Researcher: The target is MalT, a helix-turn-helix transcriptional regulator from Micromonospora, possibly just one domain of it. The site spans two helices and the loop between them.

Target sequence: MSDLVRGADERRADEPPKRPAGPERTLDEPLTERELTILRYLQSILSNVEIASELSLSVNTVKTHVRNIYRKLDATRRREAVRRARELRLI

Starting nanobody, numbered sequentially along its chain: EVQLVESGGGQVETGGSLRLSCQASGSISSILAVAWFRQRPGKEREFVATIASLSGATTYGSSVKGRFTISRDNAKSTVYLQMNSLKPEDTAVYYCYANTIYGDSWGQGTQVTVSS

Computed backbone of the complex, before any changes:
Amino acid sequence: MSDLVRGADERRADEPPKRPAGPERTLDEPLTERELTILRYLQSILSNVEIASELSLSVNTVKTHVRNIYRKLDATRRREAVRRARELRLI
Amino acid sequence: EVQLVESGGGQVETGGSLRLSCQASGSISSILAVAWFRQRPGKEREFVATIASLSGATTYGSSVKGRFTISRDNAKSTVYLQMNSLKPEDTAVYYCYANTIYGDSWGQGTQVTVSS
């Protein structure tokens, strides 16, 4: 997993730990609170099954939230969703 | 931010055992998962094992399953990798890695050498 090795260690200080503040940082269709929680886990190496276990949700519920997150972020892949979320300062 | 410090590497004979430790400091409440990766000579880093922060669920790479065990001691903010039945192909630099809500953190790595 070369992506995990290359991308992580220089960017941490630039990523403030807060939820979106105010309308200026919102998407056309904002993420729900549950979607934001799942988005934080999408940054990790955990699978959807493991995320479901962490949050005490069914896997199908997690998959539904992930699909909605991708749609709202205009992303097709997990890494793309995380990257766009960081660009928008959602995470 | 989170800092990770590995220890416990060294040289061991085939069939032997080692236990690696990874102590976390800083914003440890932000950690979502801790993992071990390794880099064999001339190869890319490869996944070894992970432990999820809340549930403690574990996952292993196929080459180490049944021989390695990841565990944690939350009171010491430490994650362990117990390596049993070591083989020469386990020789690598082992890295501790954490996913946090703020980004990823890597340790400096610890050398494990398994001799014939």

Modeller: All structures and binding effects here are computed estimates, with no experimental test behind them.

Researcher: Binder Leu54 rests against target Glu54 and makes a backbone hydrogen bond to it. Asn99 touches target Ser44 and Ile45, hydrogen-bonding to the latter's backbone, while Asp104 has no steady contact. Would you expect L54K, N99D and D104P together to help engagement?

Modeller: Yes, they should help, and this mutant becomes the parent sequence, the base for further swaps. Lys54 keeps leucine's contacts, Asp99 keeps Ser44 and the hydrogen bond but not the Ile45 packing, and Pro104 has no steady partner. The pose shifts, and binder Leu32 leaves target Ser44. These contacts don't explain the gain.

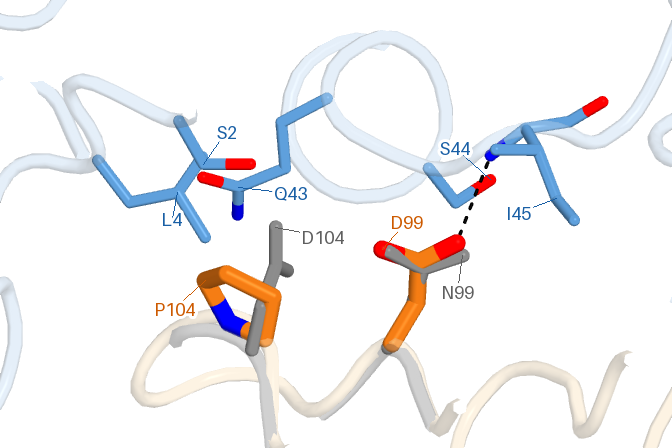
N99D and D104P near target Gln43, Ser44 and Ile45, overlaid in the new pose, with old side chains gray, new ones orange and target residues blue. These views use one predicted model apiece and draw its polar contacts as dashes; only those that persist from model to model count as bonds in the text.

Researcher: Binder Ala52 touches target Leu46 and Glu54, Ser55 touches target Ser53 and hydrogen-bonds to Glu54, and Ile101 grazes target Gln43. If A52D, S55T and I101V were made, would binding suffer?

Modeller: Yes, predicted binding suffers badly, with no reliable pose. Asp52 might repel target Glu54, but the swaps can't be separated here.

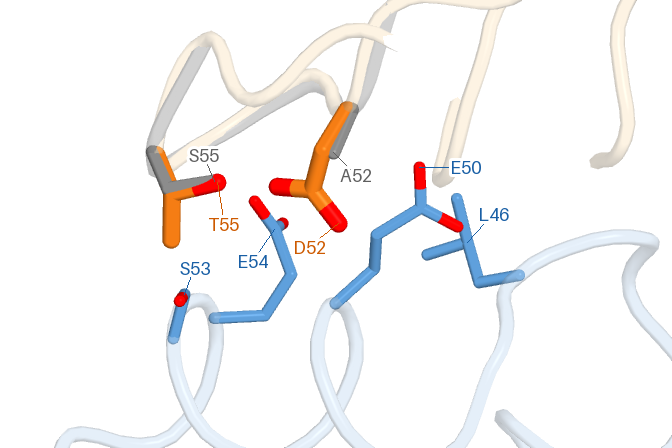
A52D and S55T on the earlier pose, near target Leu46, Glu50, Ser53 and Glu54.

Researcher: Leu32 in CDR1 lies against target Tyr41. Tell me whether the L32I mutant gains or loses affinity.

Modeller: It gains predicted affinity and becomes the parent sequence. Ile32 reaches target Tyr41, Ser44 and Leu46, and binder Ile101 adds a backbone hydrogen bond to target Gln43. Branching nearer the backbone probably fits this patch better.

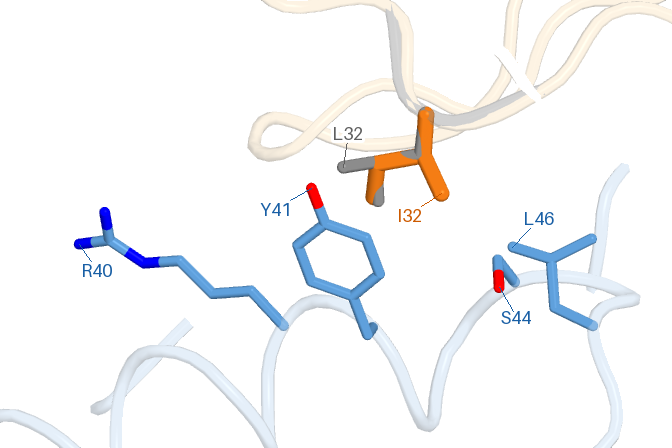
L32I in the new pose, with target Tyr41, Ser44 and Leu46.

Researcher: Asp99 in CDR3 touches target Ser44 and hydrogen-bonds to the Ile45 backbone. Would you expect D99L to help?

Modeller: No, it should greatly hinder engagement. No dependable pose emerges, perhaps because leucine's side chain cannot make that hydrogen bond.

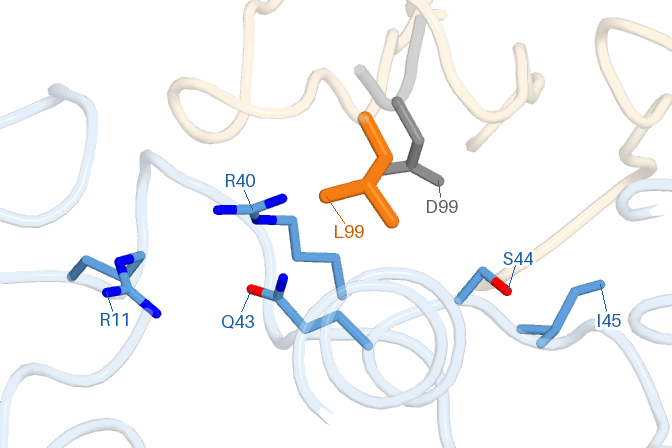
D99L beside target Gln43, Ser44 and Ile45.

Researcher: Thr59 in CDR2 hydrogen-bonds to target Glu50. If T59L were made, would binding suffer?

Modeller: Yes, modelled binding falls sharply, and the placement becomes uncertain. A larger, nonpolar group may sit poorly beside that carboxylate.

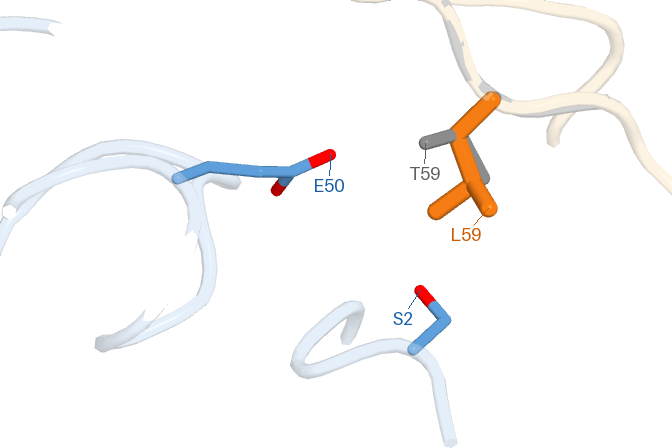
T59L on the earlier pose, near target Ser2 and Glu50.

Researcher: Ala33 in CDR1 contacts target Leu46. Does A33V gain or lose affinity?

Modeller: It is predicted to gain, so the swap is kept. Val33 touches both Ile45 and Leu46 on the target, plausibly covering more hydrophobic surface. The pose shifts and binder Thr59 loses its bond to target Glu50, so that bond appears dispensable.

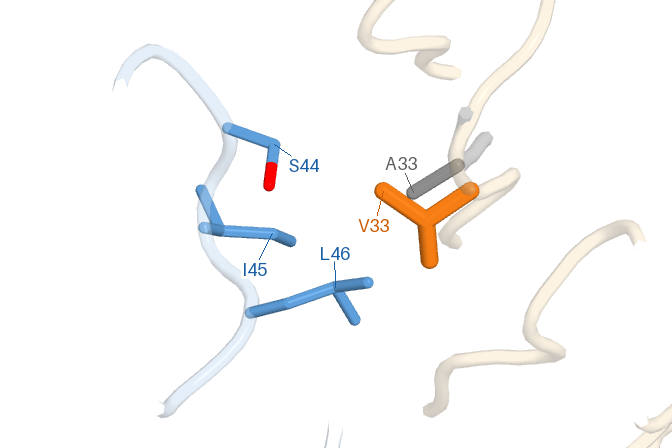
A33V with target Ser44, Ile45 and Leu46.

Researcher: Ile101 in CDR3 now leans on target Arg40, with its backbone bond to Gln43. Would you expect I101N to help?

Modeller: No, it should hinder engagement. Asn101 only skims both residues. In the shifted pose, binder Phe37 meets target Ile45, but binder Ile32 loses target Leu46. Isoleucine probably suits the hydrocarbon stretch of arginine better than a polar amide does.

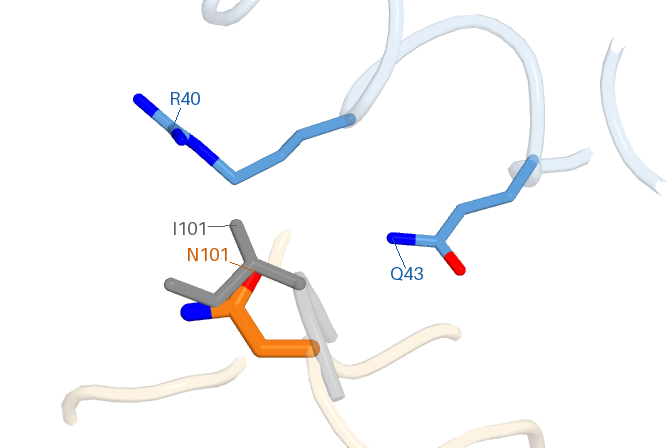
I101N beside target Arg40 and Gln43.

Researcher: Binder Ser53 makes a backbone hydrogen bond to target Glu54, Thr59 grazes target Glu50, and Tyr97 rests on target Ile45. With S53M, T59L and Y97F, would binding suffer?

Modeller: Yes, severely in the prediction, which finds no trustworthy pose. T59L is a suspect, given its earlier effect alone, though the others may contribute.

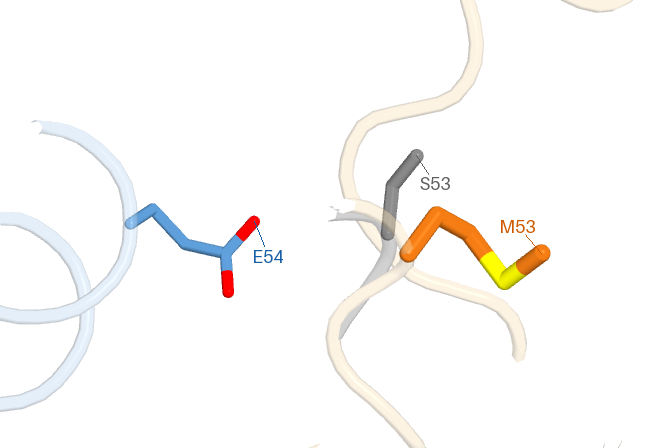
S53M on the earlier pose, beside target Glu54.

Researcher: Binder Ile32 touches target Tyr41, Ser44 and Leu46, while Tyr97 and Asp99 hold the target's Ser44–Ile45 stretch. Tell me whether combining I32L, Y97F and D99V gains or loses affinity.

Modeller: It loses much of its computed affinity and sits differently. Leu32 meets target Arg40 and Tyr41, Phe97 has no steady contact, and Val99 touches target Gln43 and Ser44 without the Ile45 hydrogen bond. A weaker hold on the loop is the likely cause, though no swap is isolated.

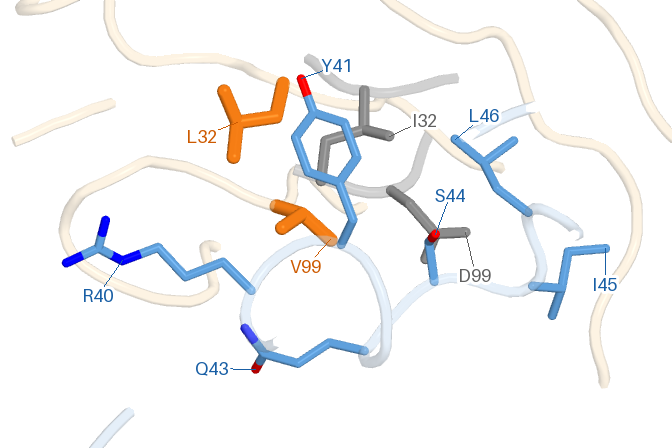
I32L and D99V near target Arg40, Tyr41 and Gln43 through Leu46.

Researcher: Ala52 in CDR2 sits against target Glu54. Would you expect A52R to help?

Modeller: No, it should hinder engagement greatly, leaving no convincing pose. The opposite charges look attractive, but arginine may not fit. The mutant containing Asp52 also fares badly, consistent with a need for something small.

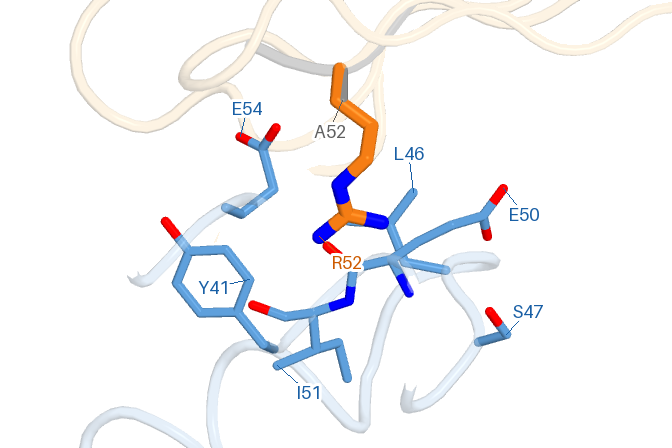
A52R on the earlier pose, near target Tyr41, Leu46, Glu50 and Glu54.

Researcher: Binder Ser53 has its backbone bond to target Glu54. If S53N were made, would binding suffer?

Modeller: No, it is expected to hold about steady, and the parent sequence stays. The pose shifts and Asn53 only brushes Glu54, suggesting this particular bond is not essential.

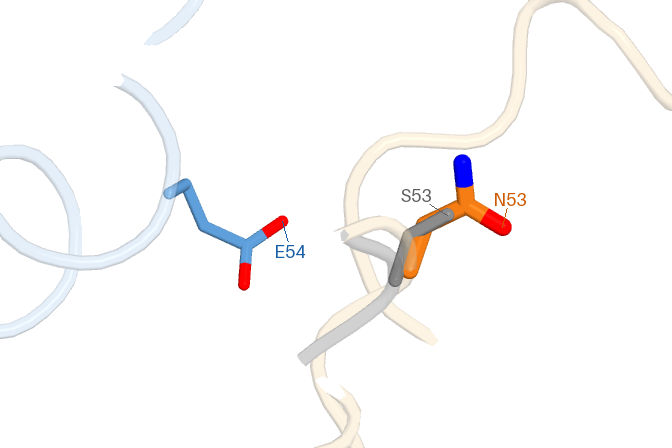
S53N beside target Glu54.

Researcher: Ser55 in CDR2 makes backbone and side-chain hydrogen bonds to target Glu54. Tell me whether S55T alone gains or loses affinity.

Modeller: It gains modelled affinity and joins the parent sequence. In a shifted pose, Thr55 keeps both bonds and presses against target Ser53 and Glu54. Its methyl probably adds packing while the hydroxyl is preserved. That points to A52D or I101V in the earlier triple mutant, although the background differs.

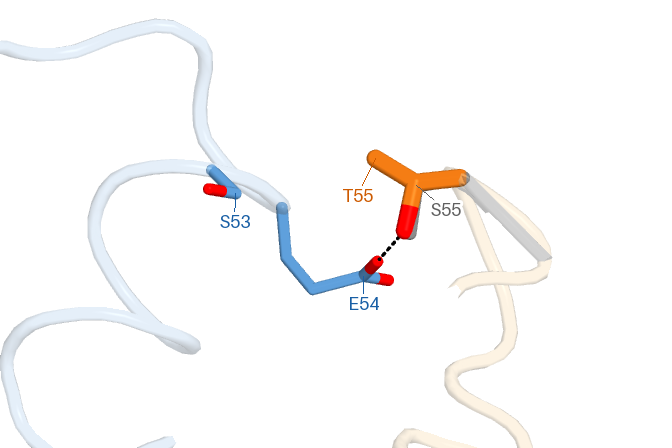
S55T in the new pose, with target Ser53 and Glu54.

Researcher: Binder Asp99 still touches target Ser44 and bonds to the Ile45 backbone. Would you expect D99M to help?

Modeller: No, it should be a major hindrance. Met99 touches target Gln43 and Ser44 but lacks the bond. As the pose shifts, binder Phe47 gains target Ile45, Tyr97 loses it, and Ile32 loses target Ser44. As with leucine and valine, the missing polar group seems to matter.

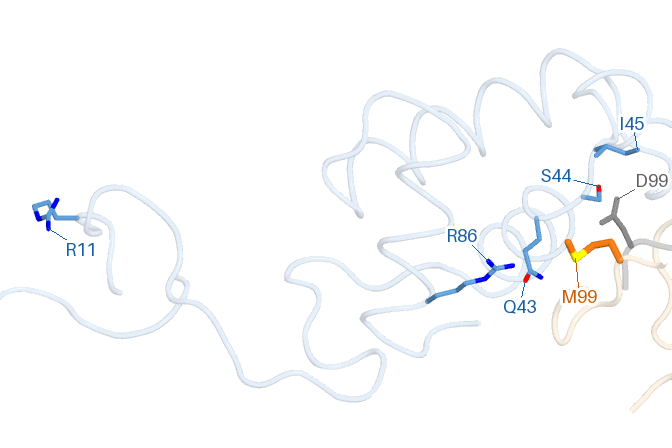
D99M near target Gln43, Ser44 and Ile45.

Researcher: Pro104 in CDR3 scarcely reaches target Arg12. If P104D restored the original residue, would binding suffer?

Modeller: Yes, predicted binding drops steeply, with no reliable placement. So slight a contact doesn't explain that. Proline may hold CDR3 in a useful shape, and this reversal suggests it contributes to the first mutant's gain.

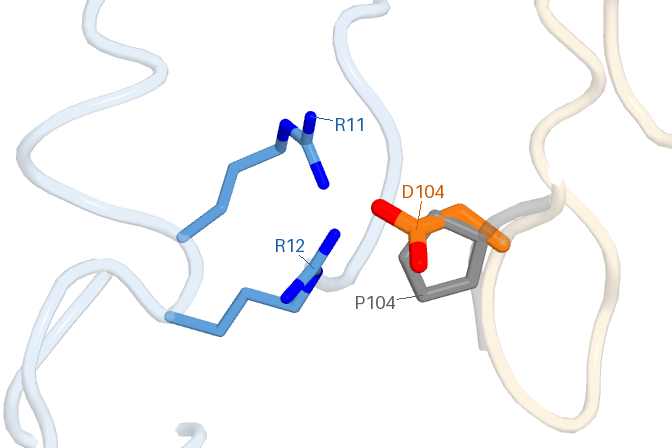
P104D on the earlier pose, near target Arg11 and Arg12.

Researcher: Tyr97 in CDR3 rests on target Ile45. Does Y97T gain or lose affinity?

Modeller: It loses heavily in the prediction, and its pose is unresolved. Threonine keeps a hydroxyl but is probably too short to replace the ring's packing.

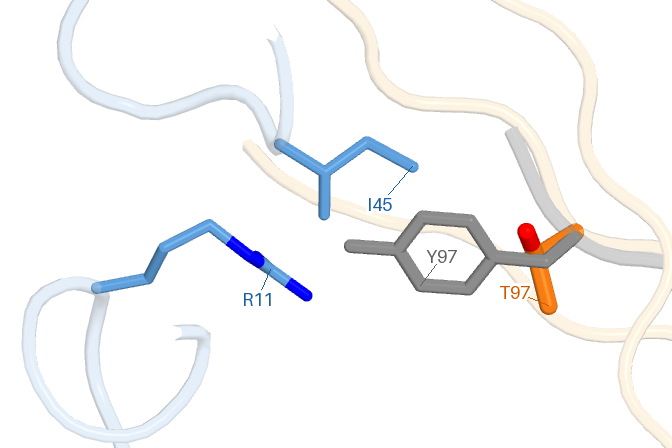
Y97T on the earlier pose, near target Arg11 and Ile45.

Researcher: Back at binder Ser53, with its backbone bond to target Glu54, would you expect S53Y to help?

Modeller: No, it should hinder engagement. Tyr53 hardly contacts Glu54. Asparagine loses the same bond at no clear cost, so tyrosine's bulk may be the trouble.

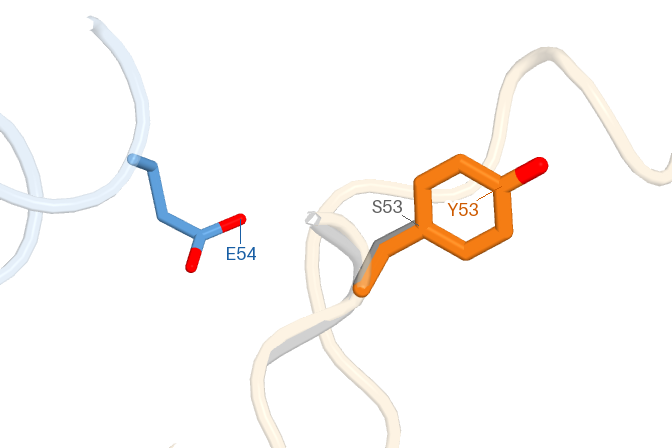
S53Y in the new pose, beside target Glu54.

Researcher: If that serine were swapped by S53H instead, would binding suffer?

Modeller: No, computed binding stays about level, and serine is retained. His53 keeps the backbone bond to target Glu54 despite a shifted pose, and its ring seems to add little.

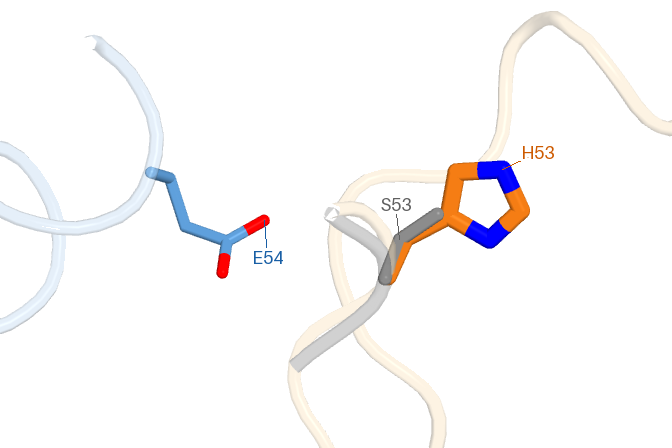
S53H beside target Glu54.

Researcher: Gly103 in CDR3 just brushes target Gln43. Tell me whether G103S gains or loses affinity.

Modeller: Neither; predicted affinity is essentially unchanged, so glycine stays. The pose shifts and Ser103 has no steady contact, suggesting a peripheral position.

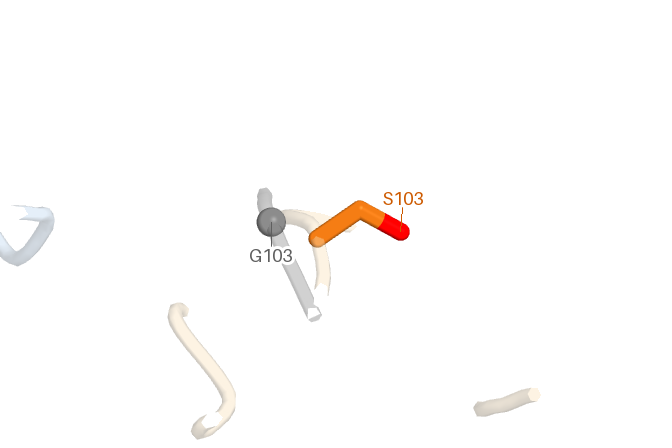
G103S, with no target residue close enough to draw.

Researcher: Which design is best overall?

Modeller: The one carrying L32I, A33V, L54K, S55T, N99D and D104P. It is predicted to bind far better than the starting nanobody, with moderate confidence in its interface.

Final sequence: EVQLVESGGGQVETGGSLRLSCQASGSISSIIVVAWFRQRPGKEREFVATIASKTGATTYGSSVKGRFTISRDNAKSTVYLQMNSLKPEDTAVYYCYADTIYGPSWGQGTQVTVSS

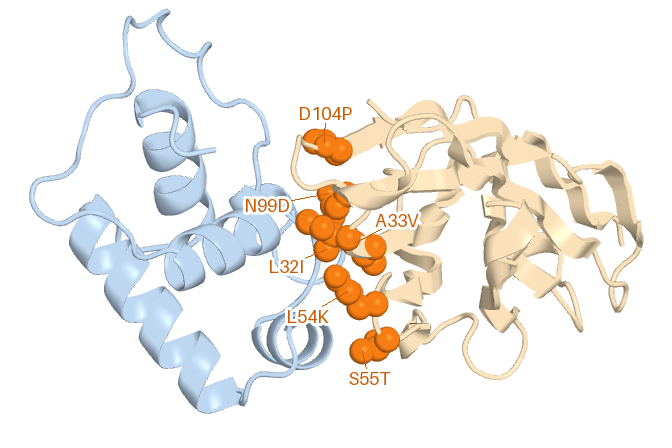
The final complex, with the target pale blue, the binder pale orange and side chains differing from the start as orange spheres.

Researcher: What does this target want from a binder?

Modeller: The predictions favor a close fit around the target's Ser44–Leu46 loop: branched hydrophobic residues at binder positions 32 and 33, tyrosine at 97, and a short hydrogen-bond acceptor such as aspartate at 99. They also favor hydrophobic Ile101 against target Arg40, and Pro104, perhaps for loop shape.

Target Glu54 is held by CDR2, with small Ala52, backbone hydrogen bonds from positions 53 to 55, and the hydroxyl of Thr55. Whether the charge on binder Lys54 helps remains unresolved.

On the binder, the predictions argue against nonpolar residues at 99, large or charged ones at 52, leucine at 59, threonine at 97, asparagine at 101 and aspartate at 104. Position 53 tolerates asparagine or histidine better than tyrosine, and 103 accepts serine.